User: The target is an Rrf2 family transcriptional regulator from Phycisphaerae: MRLGRASSYAIFATAHLAQHMNGKPIQGRDIAEACGVPAGHLLKILQQLVRAQILSSERGPAGGFLLRKGARDITLLEIVEAIDGPISGDLQLRKVADEKEPTRRRLELTCRQVANHTRDVLRKADIAQLAGLR

The starting nanobody, numbered sequentially along its chain, is: QVQLVESGGGSVQAGGSLRLSCAASGSTFGIILMGWYRQAPGKQRELVAAILRNGYPGYADFVKGRFTISRDNAKNTVYLQMNSLKPEDTAVYYCKAYKLKPDDPHQVESYWGQGTQVTVSS

Predicted starting complex, target first:
């Protein structure tokens, strides 16, 4: 399994905010410059994190983005799911096989277990750990 | 409307301590971040420390462990414990709060207090 590029940028941007916010908003262009990410692409990602209530923003020339909650309270799971959607074991199969078919049912159980384990690992990782903060 | 009232400023000898308080009143629901800035004569206002509603603090580099920010959510009050004070800490200290906008909770707006003077003499 591979984290998507957008999710990786979201994690790095949030960690940057945790390390460098120092109690005031940081402008999106400064976050993009610090992370080495194209400014337009990062702005979309930051807006998704605002929509998910992981970040907040202040408008105006002195404004920017800030953490909405403490870095210890921001999990990698919620960032990944805010950007890439819910991690689930759902199969993307067309309705050509009976849902009670034994092979299909066993595959669904396995995929659900993989998804649950992945979610559990990401839930236990937080931005404070990643950013080297206490 | 949010009103911020600072207190606890005054004069102290170098090496001494002071504890600043900032009480928020009015429409305080939705305040997510409160903090302290300072301004010495002829200088720009600079961040000192801030604290999120859940207690997560941030400090400017020059603080270097001398100051501690804390909050009491029941009283909508933040505190700045200032230890090992130096003459260069002399400034007017201002409280600032960021509040979620009622009509757009993805956005914040900020409010300032009137300031409290801190004077540290040699």

Expert: All structures and binding effects here are computed estimates, and only experiments could confirm them.

User: In the nanobody's CDR3, V108 pairs backbone to backbone with target S57 and packs against E58. What does V108N do?

Expert: It is predicted to diminish binding sharply. The mutant has no reliable docked position, so its contacts cannot be read. Valine favors extended backbones, and asparagine may be less able to hold the pairing with this target strand.

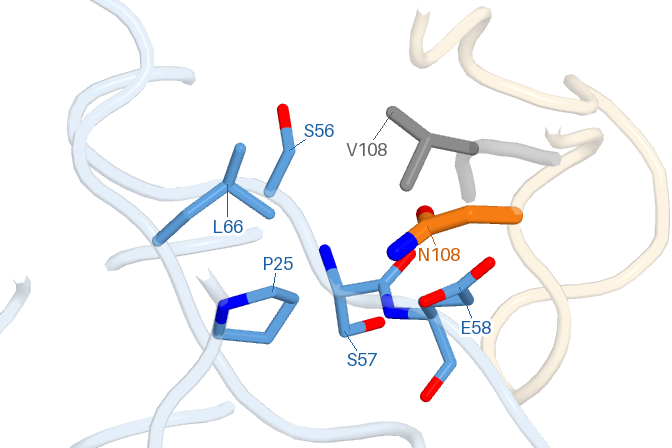
V108N overlaid on the parent's pose near S57 and E58, with the old side chain gray, the new one orange and target residues blue. Here and below, any dashes link polar atoms that lie close in one sampled model; the text counts only contacts that most of the models share.

User: Next door, Q107 rests against target R59. How about Q107I?

Expert: Predicted binding is essentially unchanged. Isoleucine also lies against R59, suggesting that either side chain can supply this contact. The starting design remains the parent.

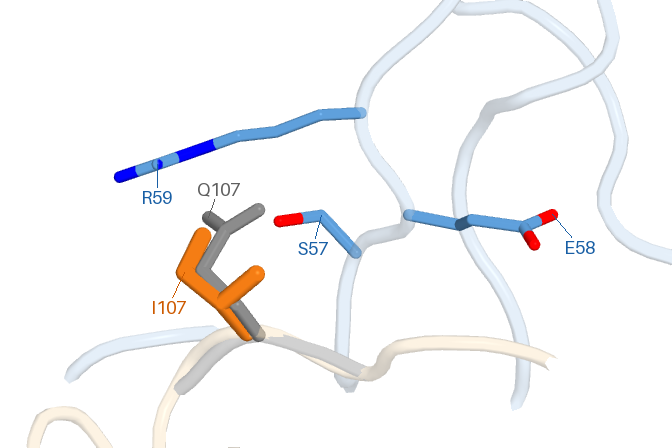
Q107I beside target S57, E58 and R59.

User: Y56 in CDR2 sits against target G70 and A71. What happens with Y56F?

Expert: The mutation is predicted to leave binding about where it was. Phenylalanine keeps those contacts and also reaches L133. The ring seems to do the work without needing the hydroxyl, but the parent keeps Y56.

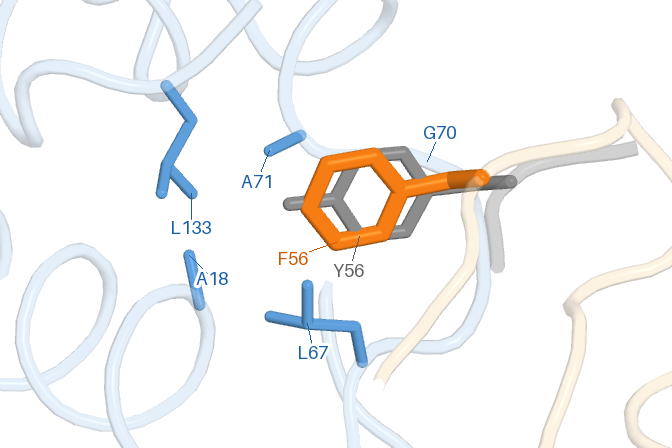
Y56F with target G70, A71 and L133.

User: L52, also in CDR2, touches target K69. What about L52Y?

Expert: This one is predicted to boost binding greatly. Tyrosine spreads across target M21, L67, K69 and G70 and forms a hydrogen bond to the L67 backbone. Its broad ring probably covers surface that leucine leaves open, while the polar tip finds a partner. The L52Y mutant becomes the parent.

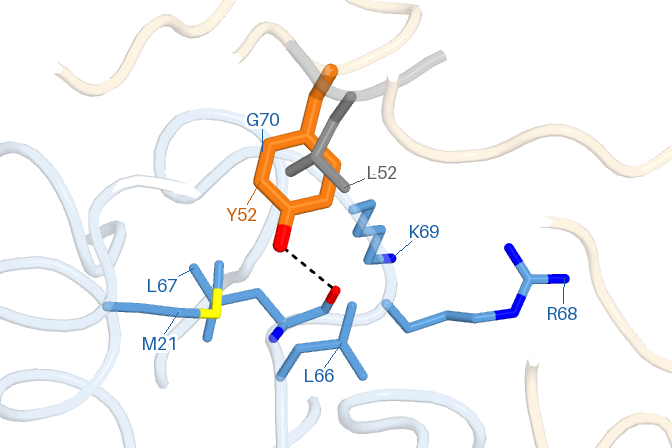
L52Y among target M21, L67, K69 and G70.

User: In this parent, Q107 both packs against target R59 and hydrogen-bonds to it. What does Q107I do here?

Expert: Again, the prediction shows no real change in binding. Isoleucine keeps the packing but cannot make the hydrogen bond, and the nanobody's H106 loses its bond to the backbone of target V50. Those bonds apparently add little overall. Q107 stays.

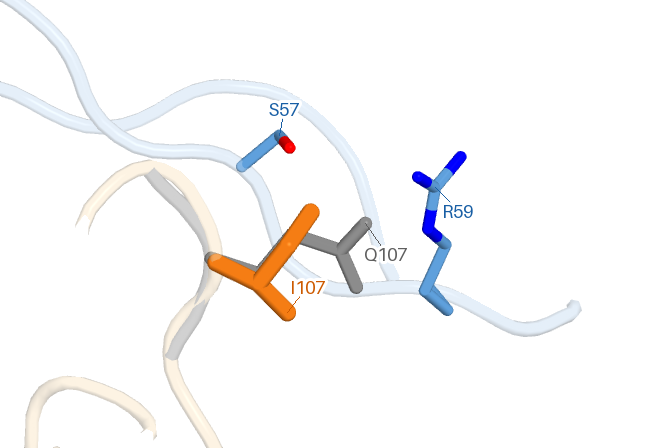
Q107I in the L52Y background, near target S57 and R59.

User: Y52 lies across target M21, L67, K69 and G70, with its bond to the L67 backbone. What follows from Y52A?

Expert: Alanine is predicted to diminish binding severely. It only grazes G70, and the nanobody's Y56 loses its own contact with that glycine. Together with the leucine comparison, this suggests that position 52 needs a side chain large enough to span the patch, and that it may also steady the rest of CDR2.

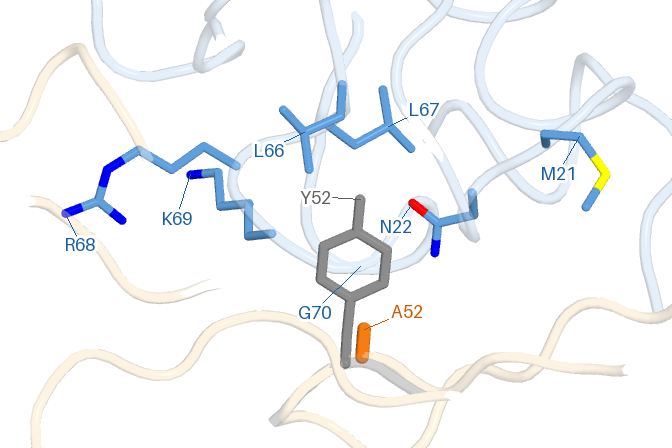
Y52A facing target M21, L67, K69 and G70.

User: Over in CDR1, L33 packs against target G23. How does L33F fare?

Expert: The mutation is predicted to diminish binding. Phenylalanine leaves G23 and merely brushes M21. Elsewhere, the nanobody's Y37 and K96 pick up contacts with G23 and V108 meets L66, while Y98 loses E58. The ring may be too bulky for the close approach that a glycine allows, shifting the interface in ways the new contacts do not repay.

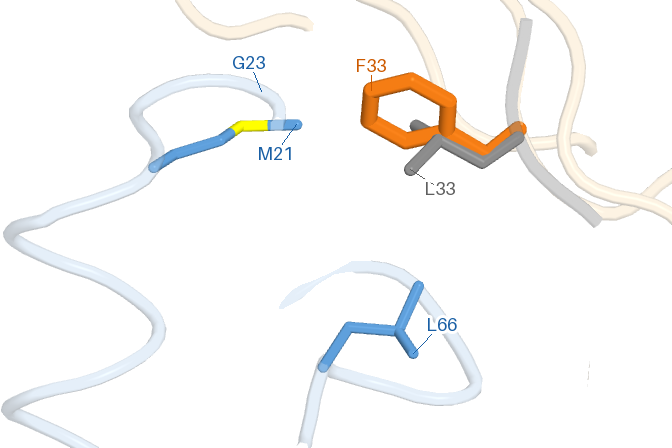
L33F near target M21, G23 and L66.

User: Back in CDR2, N54 hydrogen-bonds to target D73 and packs against it. What about N54H?

Expert: Histidine here is predicted to diminish binding. The hydrogen bond disappears, leaving only a glancing contact with D73. Histidine can donate hydrogen bonds, but its larger, rigid ring probably cannot aim one at this carboxylate.

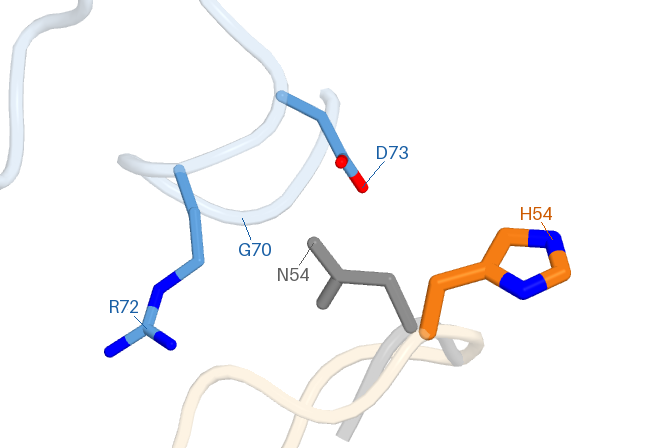
N54H with target G70, R72 and D73.

User: Y98 in CDR3 contacts target P25, E58 and L66. What is the effect of Y98T?

Expert: Binding is predicted to hold steady. Threonine retains just a faint touch on L66, while the nanobody's S110 gains a backbone hydrogen bond to E58. That bond may offset the lost packing, or the ring may contribute less than its contacts suggest. The parent keeps Y98.

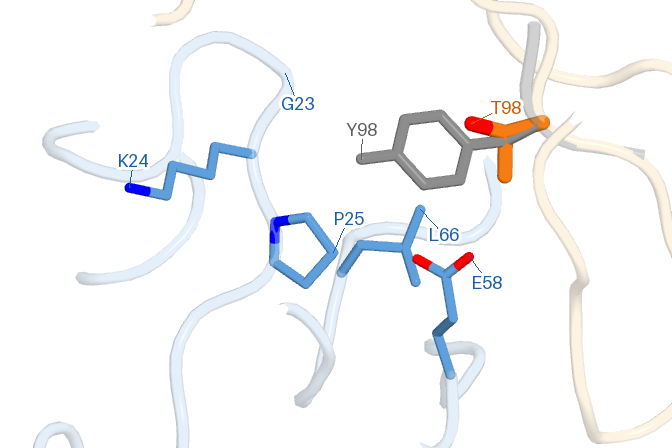
Y98T near target P25, E58 and L66.

User: Returning to N54, with its bond and packing at target D73, what does N54S do?

Expert: Serine is predicted to boost binding. It keeps the hydrogen bond to D73, though it gives up the packing. A short hydroxyl side chain may meet the carboxylate with less crowding than asparagine, which would also fit the result for bulkier histidine. L52Y+N54S is now the parent.

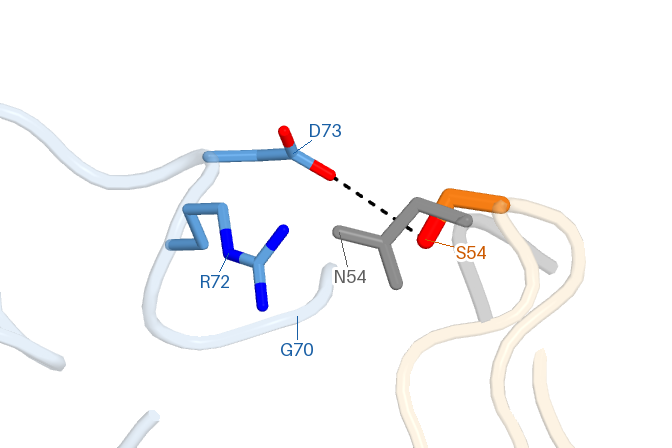
N54S with target G70, R72 and D73.

User: L100 in CDR3 leans on target R68. How about L100D?

Expert: The predicted effect on binding is neutral. Aspartate forms a salt bridge with R68 in place of the packing. Charged groups pay a price for shedding water, so this is plausibly an even trade. L100 is retained.

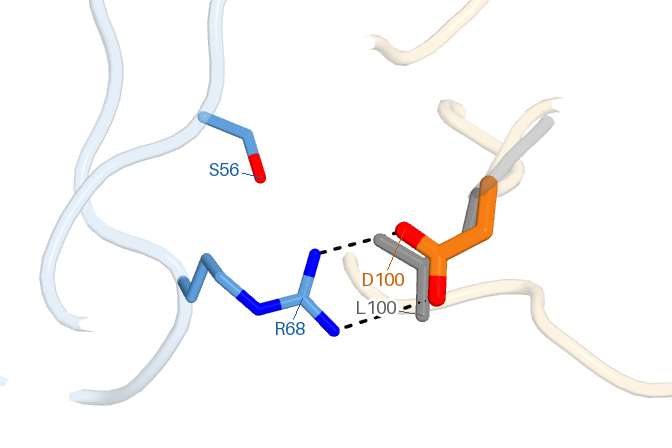
L100D beside target S56 and R68.

User: V108 still pairs with the backbone of target S57 and packs against E58. What happens with V108T?

Expert: It is predicted to diminish binding, though less drastically than asparagine in the starting design. Threonine preserves the backbone pairing and adds a hydrogen bond to the S57 backbone, but the E58 packing is gone. Since threonine has nearly the shape of valine, the nonpolar surface seems to matter as well as the branching.

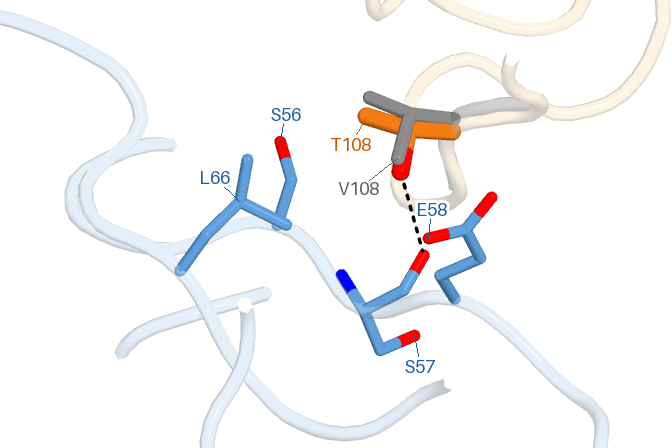
V108T along target S56, S57 and E58.

User: And L100Y, replacing the leucine that rests on target R68?

Expert: Tyrosine is predicted to diminish binding. It both packs against R68 and hydrogen-bonds to it, and the backbone of the nanobody's P105 gains a bond to R68 too. Meanwhile, Y56 loses a contact with target R134. These changes do not clearly explain the result, although fitting the larger ring may disturb the interface elsewhere.

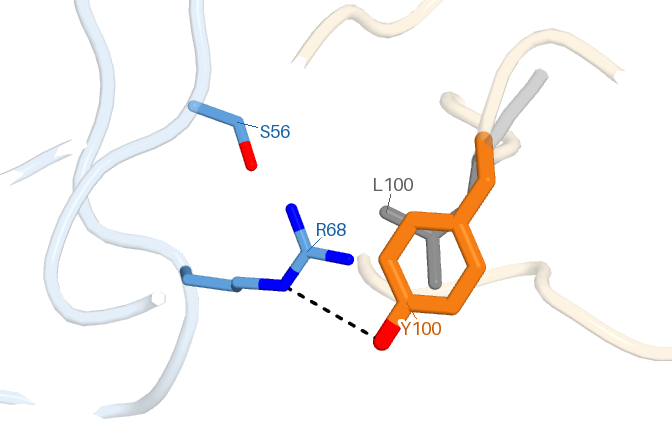
L100Y beside target S56 and R68.

User: What does V108Q do to the position that pairs with target S57 and touches E58?

Expert: The mutation is predicted to diminish binding heavily. The nanobody docks differently, with Q108 hydrogen-bonded to the backbone of target A34 instead. Every polar replacement tried here falls short of valine, and the unbranched ones fare worst, which suggests that a compact, branched, nonpolar residue helps secure the strand pairing.

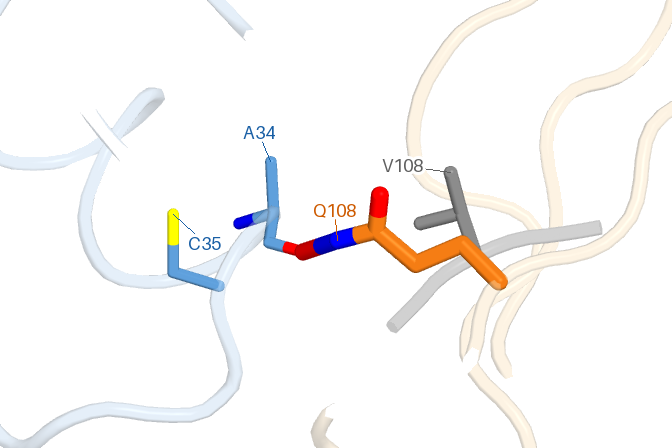
V108Q with the parent superimposed on the mutant, showing target A34 and C35.

User: I32 in CDR1 packs against target R68. What about I32Y?

Expert: This mutation is predicted to diminish binding markedly. Tyrosine keeps the R68 contact and hydrogen-bonds to target S56, and the P105 backbone again bonds to R68. In CDR2, however, S54 loses its bond to D73 and Y56 loses R134. The extra bulk probably nudges CDR2 away from its partners.

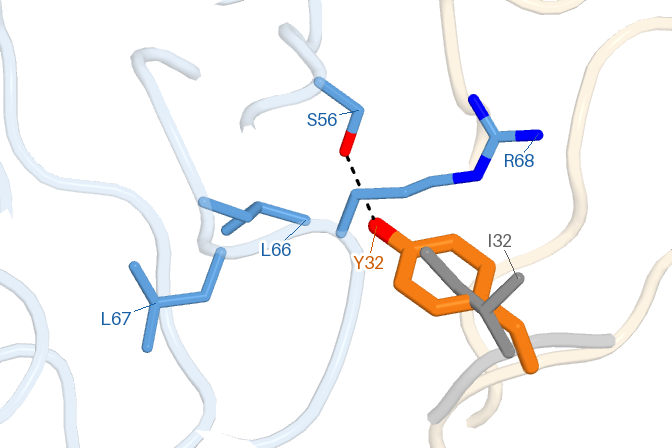
I32Y near target S56, L67 and R68.

User: Which design comes out best overall?

Expert: L52Y+N54S, which has a confidently modelled interface and is predicted to boost binding greatly over the starting nanobody. Its sequence is: QVQLVESGGGSVQAGGSLRLSCAASGSTFGIILMGWYRQAPGKQRELVAAIYRSGYPGYADFVKGRFTISRDNAKNTVYLQMNSLKPEDTAVYYCKAYKLKPDDPHQVESYWGQGTQVTVSS

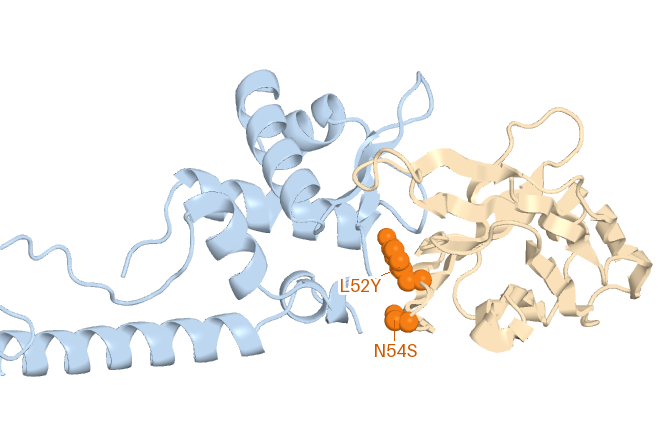
The whole final complex, with the target pale blue, the nanobody pale orange and the side chains of Y52 and S54 as orange spheres.

User: What does this target want from a binder?

Expert: The predictions favor a grip in two places. In CDR2, they favor tyrosine at 52, covering target M21 and the stretch from L67 to G70 while bonding to the L67 backbone, and a small hydrogen-bond donor such as serine at 54, facing D73. Either tyrosine or phenylalanine appears to serve at 56, beside G70 and A71. In CDR3, H106 and V108 pair with the backbone of target S57, and valine is the preferred residue among those tried at 108, where it also packs against E58.

There is more freedom at nanobody positions 98, 100 and 107, where threonine, aspartate and isoleucine, respectively, leave predicted binding about the same. The changes to avoid are polar residues at 108, a tiny side chain at 52, histidine at 54, and aromatic rings at 32, 33 or 100, where the aliphatic residues facing target R68 and G23 fare better. An added hydrogen bond or salt bridge is not enough by itself, and the predictions favor side chains that fit their own patch while leaving the CDR2 contacts and the CDR3 strand pairing intact.